The target is a histidine kinase from Pseudomonas, possibly just one domain of it.

Target sequence: MTSQRQDLSQQWLALLNDERALLLHAGQHHKKLVDEANALHRAQIINQAELGDLLEQADGALAYAVEALLDEGYGE

Starting nanobody, numbered sequentially along the chain like the target: QVQLQESGGGLVQAGGSLRLSCAASGNTSSIFYMGWYRQAPGKEREFVAGIFDTITRYADSVKGRFTISRDNAKNTVYLQMNSLKPEDTAVYYCAALDDDLAKSYWGQGTQVTVSS

Predicted starting complex, target first:
């Protein structure tokens, strides 16, 4: 249980930190982060406070991607 | 492929309100983000408010005064600006991101001038 929680939490963080996937399809990647965070909560791997933290990180990743993509298109 | 047209700008006294609209036309089906940005003379363009699905984000300087909303049926996003201050004077731009084409779009801007 503790090892499974550690493994699943690390997989979610790896998704969060996958900048290439995030910038390629920011909307879809954000949805995947949210869906998988909710799945961890439904499986009782994380509690409600931890879910809130993950969702906030996912929203931050989206904000980063939006700014990066607007700058790239704007700079052209 | 996508065109953005801002409207609703103008001159308003401090404390007043304006509502900006940004209408998207063309191939809008995969736009996942729309947002408002502003640029005052001699300053860099700055984020004001953005909307993705039901998630809204605001710059600290406008929280509690500005509200972003979207009408998906009209492909239009709105910025309700209340309690306007002279510091809000800027050209306001609408921006959109298309997830399927990895493209960004910008409107030409609408002037908002807040007099004291």
């Amino acid at each position: 249980m503790t090892s499974q929680r550690q493994d699943l939490s690390q997989q979610w963080l790896a998704l969060l930190n996958d900048e290439r996937a995030l910038l390629l399809h920011a909307g879809q990647h954000h949805k995947k982060l949210v869906d998988e965070a909710n799945a961890l909560h439904r499986a009782q791997i994380i509690n409600q406070a931890e879910l809130g933290d993950l969702l906030e990180q996912a929203d931050g990743a989206l904000a980063y991607a939006v700014e990066a993509l607007l700058d790239e298109g704007y700079g052209e | 492929q996508v065109q953005l047209q801002e409207s609703g700008g103008g001159l308003v006294q401090a404390g007043g309100s304006l509502r900006l609209s940004c209408a998207a036309s063309g191939n809008t089906s995969s736009i996942f983000y729309m947002g408002w940005y502003r640029q005052a003379p001699g300053k860099e363009r700055e984020f004001v408010a953005g909307i993705f699905d039901t998630i809204t984000r605001y710059a600290d300087s406008v929280k509690g005064r500005f509200t972003i909303s979207r009408d998906n049926a009209k492909n239009t996003v709105y910025l309700q600006m209340n309690s306007l201050k002279p510091e809000d004077t800027a050209v306001y731009y609408c921006a959109a991101l298309d997830d399927d084409l990895a493209k960004s779009y910008w409107g030409q801007g609408t002037q908002v001038t807040v007099s004291s």

Nothing here comes from experiment; every structure and every effect on binding is a prediction.

The binder's Asp99, in CDR3, rests against the target's His25 and Gly27 and hydrogen-bonds to the backbone of Ala26, Gly27 and Gln28. What is the verdict on tyrosine in place of Asp99?

Unfavourable, with weaker predicted binding. The variant cannot be placed reliably on the target. A small carboxylate probably suits this exposed backbone in a way that a bulky ring cannot, and the starting nanobody remains the working design.

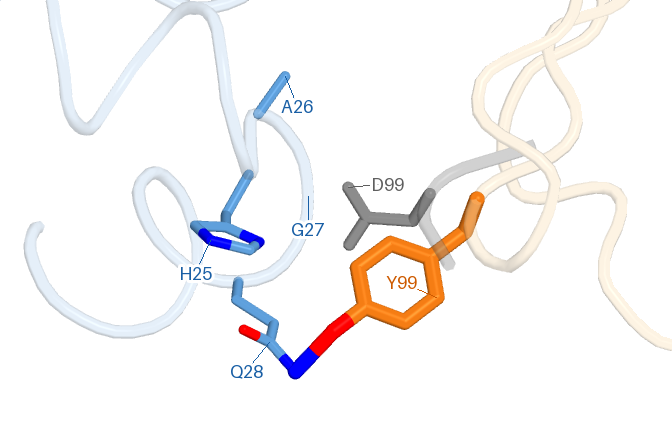
Tyrosine in place of Asp99 beside the target's His25, Ala26, Gly27 and Gln28, with the old side chain gray, the new one orange and target residues blue. Throughout, dashed lines are the polar contacts of just the one model drawn; the text follows the consensus of the predictions, so the two can differ.

In CDR2, the binder's Phe52 lies against the target's Gly27, His30 and Leu62. Imagine a variant that differs only by leucine in place of Phe52. How would its affinity compare?

Predicted affinity is lower. No dependable binding arrangement emerges. Leucine is still hydrophobic, so what is missing may be the flat ring. Phe52 stays.

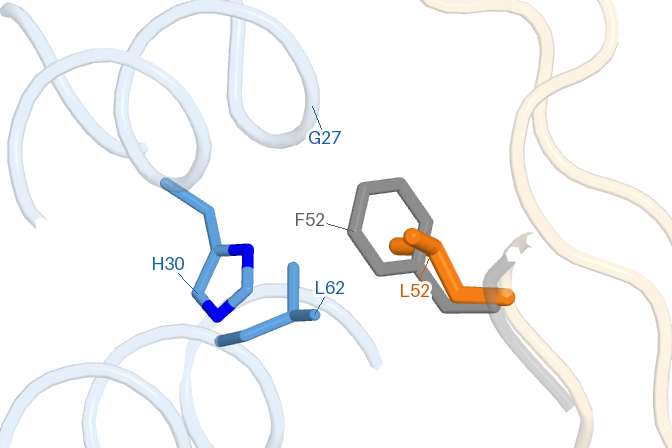
Leucine in place of Phe52, near the target's Gly27, His30 and Leu62.

The binder's Phe32, in CDR1, covers the target's Ala26 and Gly27, while its Ile55, in CDR2, touches the target's Asp59. Does leucine in place of Phe32, together with serine in place of Ile55, reduce affinity?

Yes, predicted affinity decreases, and the variant's position on the target is uncertain. Both side chains shrink, which could cost contact surface, but their effects cannot be separated. Neither is kept.

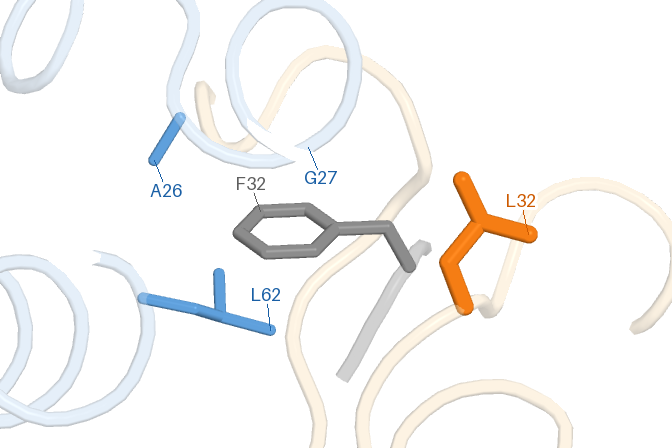
Leucine in place of Phe32, near the target's Ala26, Gly27 and Leu62.

The binder's Tyr33, in CDR1, contacts the target's Val66, and its Phe52 meets Gly27, His30 and Leu62. Is aspartate in place of Tyr33, with glutamine in place of Phe52, a gain or a loss?

A large predicted loss, with no trustworthy model of the complex. Putting polar groups where aromatic rings covered a largely hydrophobic surface is a plausible cause, though either substitution could dominate. Both are discarded.

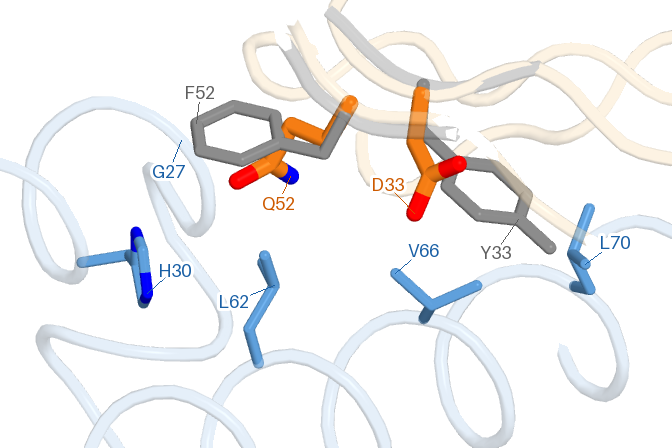
Aspartate in place of Tyr33 and glutamine in place of Phe52, overlaid on the earlier design's pose near the target's Gly27, His30, Leu62, Val66 and Leu70.

The binder's Ser104, in CDR3, touches the target's Leu70. What is the verdict on valine in its place?

Unfavourable: modelled binding weakens, and the variant has no well-defined placement. A neighbouring leucine might seem to invite valine, so the contacts do not explain this. Branching close to the backbone may suit the loop poorly. Serine stays.

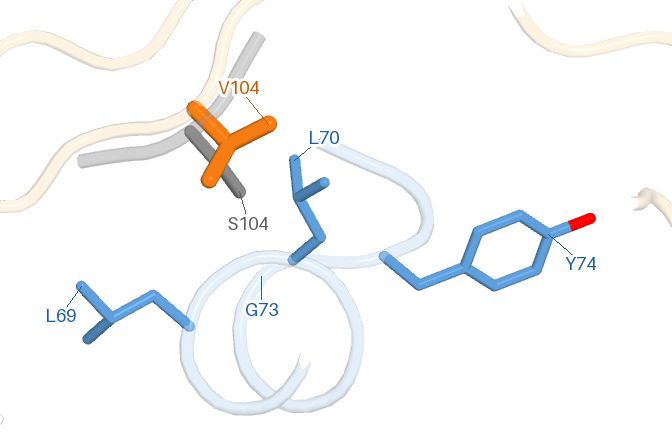
Valine in place of Ser104, near the target's Leu69, Leu70, Gly73 and Tyr74.

Suppose the only difference is leucine in place of Tyr33, the binder's contact with the target's Val66. How would affinity compare?

It is predicted to be much lower, and how the variant would sit is unclear. Hydrophobicity alone appears insufficient here; the site probably needs a broad aromatic surface. The working design is unchanged.

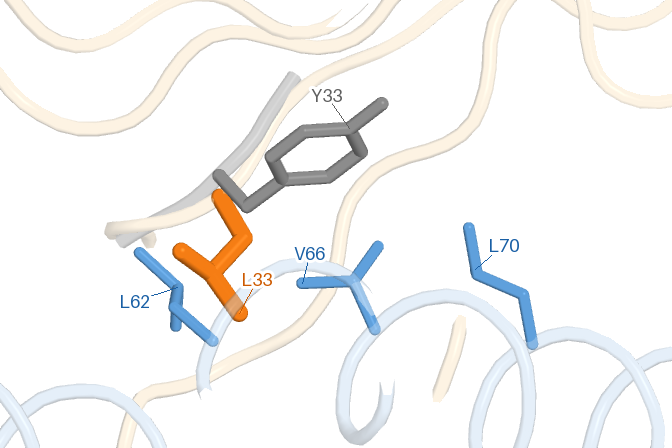
Leucine in place of Tyr33, near the target's Leu62, Val66 and Leu70.

The binder's Arg57, in CDR2, leans on the target's Ala63. Does aspartate in place of Arg57 reduce affinity?

No, predicted affinity holds about steady. The aspartate makes no lasting contact with the target. Since both shortening the side chain and reversing its charge are tolerated, this position probably contributes little. With no gain, Arg57 stays.

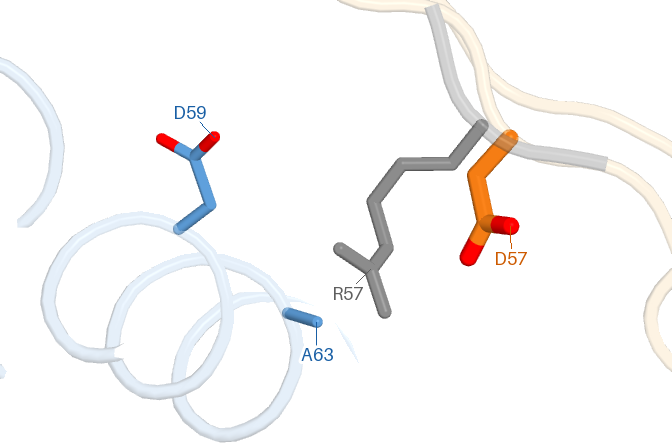
Aspartate in place of Arg57, near the target's Asp59 and Ala63.

Consider tryptophan in place of Asp99, the binder residue that hydrogen-bonds to the target's backbone from Ala26 to Gln28. Is this variant a gain or a loss?

A predicted loss, without a reliable bound structure. As with tyrosine, extra surface apparently cannot replace a compact acceptor of backbone hydrogen bonds. Asp99 is retained.

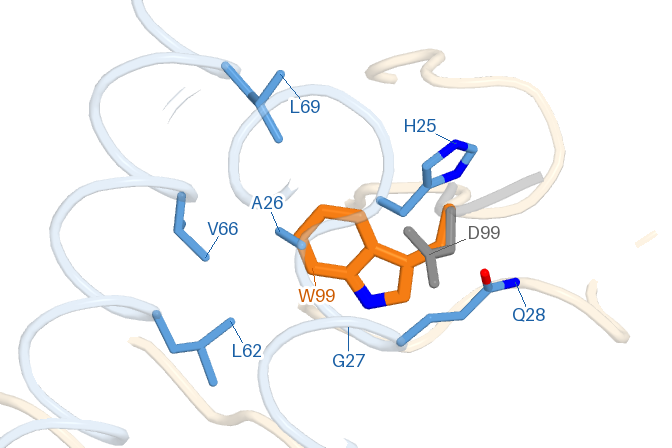
Tryptophan in place of Asp99, with the target's His25 to Gln28, Leu62, Val66 and Leu69.

What is the verdict on tyrosine in place of Phe52, the binder's ring against the target's Gly27, His30 and Leu62?

Neutral: predicted binding is about the same. Tyrosine keeps Leu62 and reaches Val66 but leaves Gly27 and His30, and the binder's Ser104 loses its contact with Leu70. Preserving a ring may be why tyrosine is tolerated where leucine is not. It is not adopted.

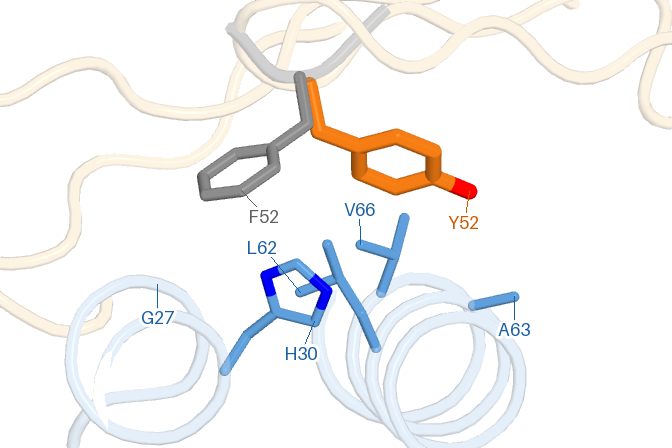
Tyrosine in place of Phe52, near the target's Gly27, His30, Leu62, Ala63 and Val66.

Imagine histidine in place of that same Phe52, along with arginine in place of Ile55, which touches the target's Asp59. How would affinity compare?

Predicted affinity is higher. The binder's His52 sits against the target's His30 and Leu62, and Arg55 forms a salt bridge with Asp59. Elsewhere, the binder's Phe32 gains contact with Leu62 while Ser104 loses Leu70. Giving the acid a positive partner while keeping a ring at 52 is a likely explanation, but the credit belongs to the pair. Both enter the working design.

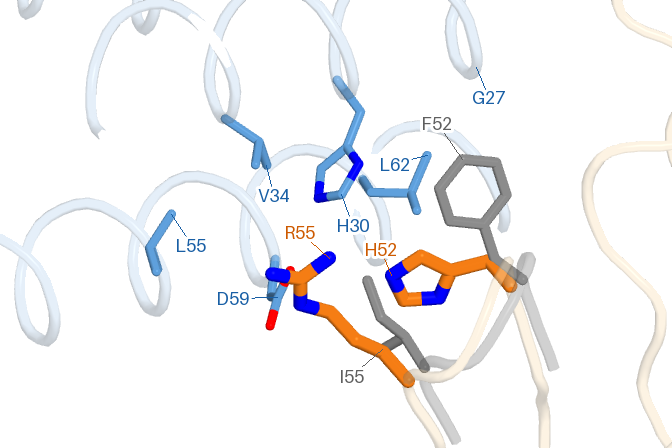
Histidine in place of Phe52 and arginine in place of Ile55, near the target's His30, Val34, Leu55, Asp59 and Leu62.

The binder's Phe32 now touches the target's Ala26, Gly27 and Leu62, and its Arg55 pairs with Asp59. Does leucine in place of Phe32, with lysine in place of Arg55, reduce affinity?

Yes, predicted affinity falls sharply, and the variant cannot be positioned with confidence. Lysine keeps the charge but lacks arginine's broad hydrogen-bonding group, and leucine removes a ring. Either or both could be responsible, and neither is kept.

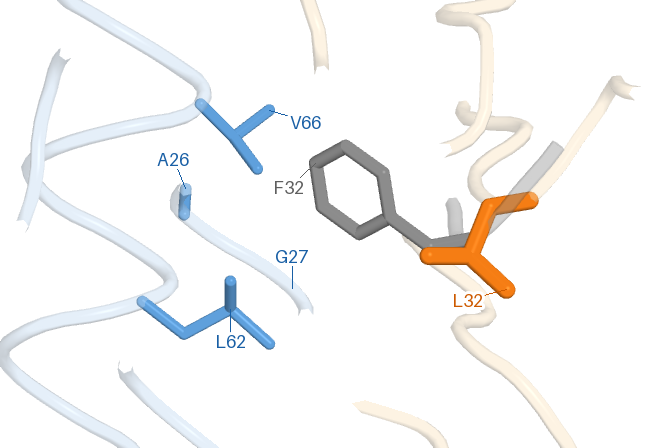
Leucine in place of Phe32, near the target's Ala26, Gly27, Leu62 and Val66.

The binder's Asp53, in CDR2, has no consistent contact with the target. Is glutamate in its place a gain or a loss?

Neither; the prediction is a wash. The longer acid only grazes the target's Lys31, probably too loosely to matter. The binder's His52, Arg55 and Ser104 pick up contacts with Gly27, Leu55 and Leu70 respectively, without evident benefit. Asp53 stays.

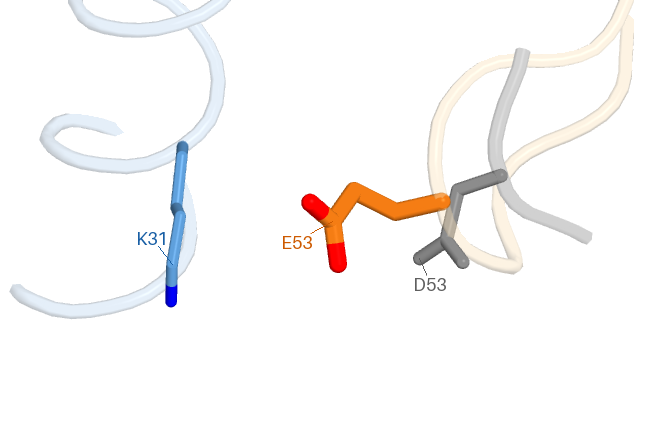
Glutamate in place of Asp53, near the target's Lys31.

In the working design, the binder's Ser104 only brushes the target's Leu69, Leu70 and Gly73. What is the verdict on lysine in its place?

Neutral, with predicted binding essentially unchanged. Lysine lies against Leu70 and hydrogen-bonds to the backbone of the target's Leu70 and Asp71. Being unbranched, it may fit where valine does not, while its new bonds may merely replace bonds to water. Serine is retained.

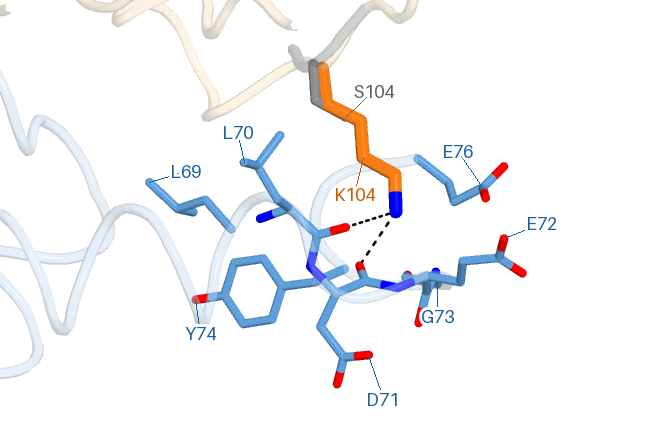
Lysine in place of Ser104, near the target's Leu69 to Tyr74 and Glu76.

Picture a variant differing only by tryptophan in place of Tyr33, which rests on the target's Val66. How would its affinity compare?

It is predicted to be higher. Trp33 spans both Val66 and Leu70. The binder's framework Tyr37 gains a hydrogen bond to the target's Glu67, and His52 gains contact with Gly27, although Phe32 loses Leu62. The larger ring system probably covers this hydrophobic helix face better, consistent with the losses in variants carrying leucine or aspartate here. Trp33 joins the working design.

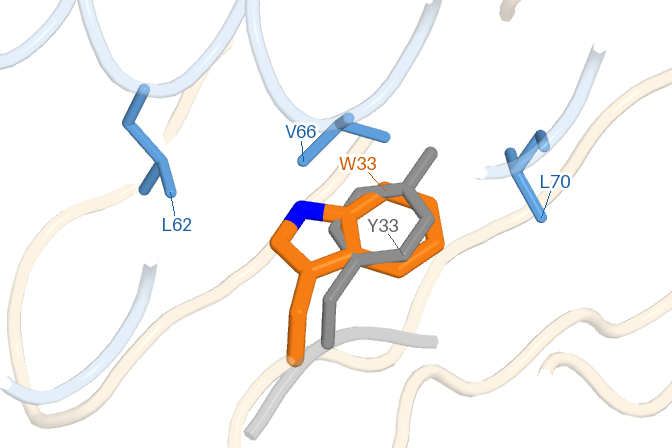
Tryptophan in place of Tyr33, near the target's Leu62, Val66 and Leu70.

The binder's Phe32 still covers the target's Ala26 and Gly27. Does lysine in place of Phe32 reduce affinity?

Yes, computed affinity drops. Lysine finds no steady partner, and although the binder's Trp33 gains Leu62, its Asp99 loses the His25 contact and the hydrogen bond to Ala26. The phenyl ring may both cover these small target residues and support Asp99, which would also fit the losses in both variants containing Leu32. Phe32 stays.

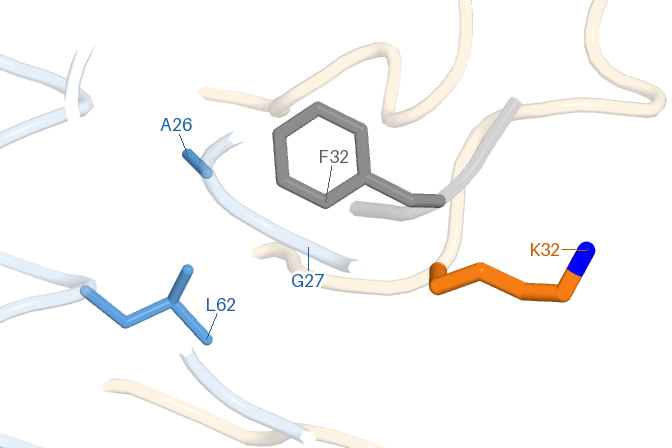
Lysine in place of Phe32, near the target's Ala26, Gly27 and Leu62.

The binder's His52 now contacts the target's Gly27, His30 and Leu62, hydrogen-bonding to His30. Its Arg55 runs along His30, Val34 and Leu55 and forms the salt bridge with Asp59. Is threonine in place of His52, with isoleucine in place of Arg55, a gain or a loss?

A predicted loss. Thr52 only just reaches Leu62, while Ile55 touches Asp59 and Leu62, and the binder's Phe32 regains Leu62. The ring, its hydrogen bond and the salt bridge disappear together, so their shares in the likely cost are unknown. His52 and Arg55 remain.

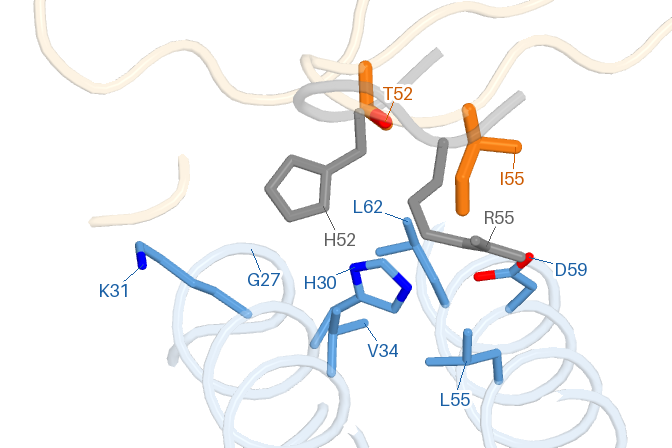
Threonine in place of His52 and isoleucine in place of Arg55, near the target's Gly27, His30, Val34, Leu55, Asp59 and Leu62.

The binder's Asp100, in CDR3, makes only glancing contact with the target's Gln28. What is the verdict on glutamate in its place?

Favourable: predicted binding improves. Glu100 also just skims Gln28, so the contacts do not explain the gain. The substitution is carried forward.

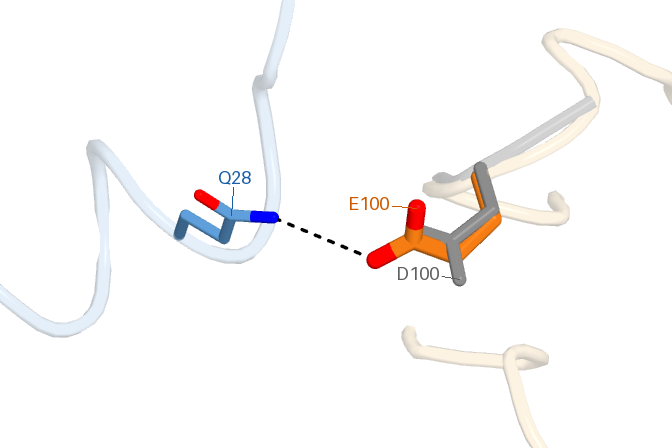
Glutamate in place of Asp100, near the target's Gln28.

That variant is the best overall, carrying Trp33, His52, Arg55 and Glu100. It is predicted to bind far better than the starting nanobody, with moderate confidence in the modelled interface.

Final sequence: QVQLQESGGGLVQAGGSLRLSCAASGNTSSIFWMGWYRQAPGKEREFVAGIHDTRTRYADSVKGRFTISRDNAKNTVYLQMNSLKPEDTAVYYCAALDDELAKSYWGQGTQVTVSS

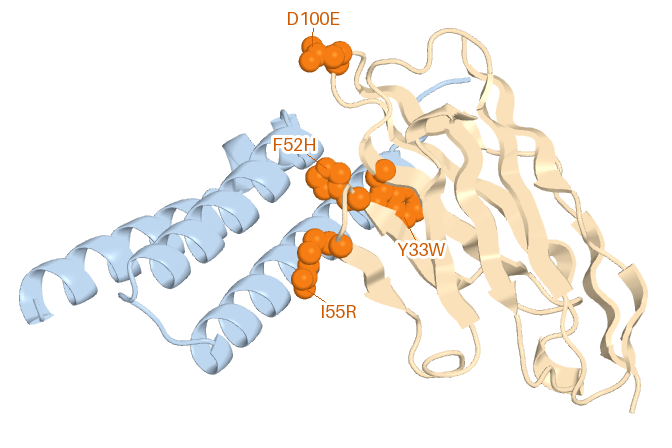
The final complex, with the target pale blue, the binder pale orange and the side chains that differ from the start as orange spheres.

On the target's helical surface at Val66, Leu69 and Leu70, the predictions favour broad hydrophobic cover, led by a large aromatic at binder position 33. The binder's Tyr37, Ala95, Leu97 and Trp106 also contact this patch, though none is varied, and Tyr37 hydrogen-bonds to Glu67. Nearby, binder residues 102 to 104 meet the target's Tyr74 and Gly75 in the final model.

Around the target's His25 to Gln28, the predictions favour aspartate at binder position 99 for backbone hydrogen bonds and phenylalanine at 32 over Ala26 and Gly27. They also favour a ring at 52 against His30 and Leu62, with histidine there doing best in combination with Arg55, the partner of the target's Asp59. Glutamate is preferred to aspartate at binder position 100 for unclear reasons, while 53 and 57 tolerate the substitutions tried.

The predictions argue against giving up the rings at binder positions 32, 33 and 52, putting bulky aromatics at 99, or placing valine at 104.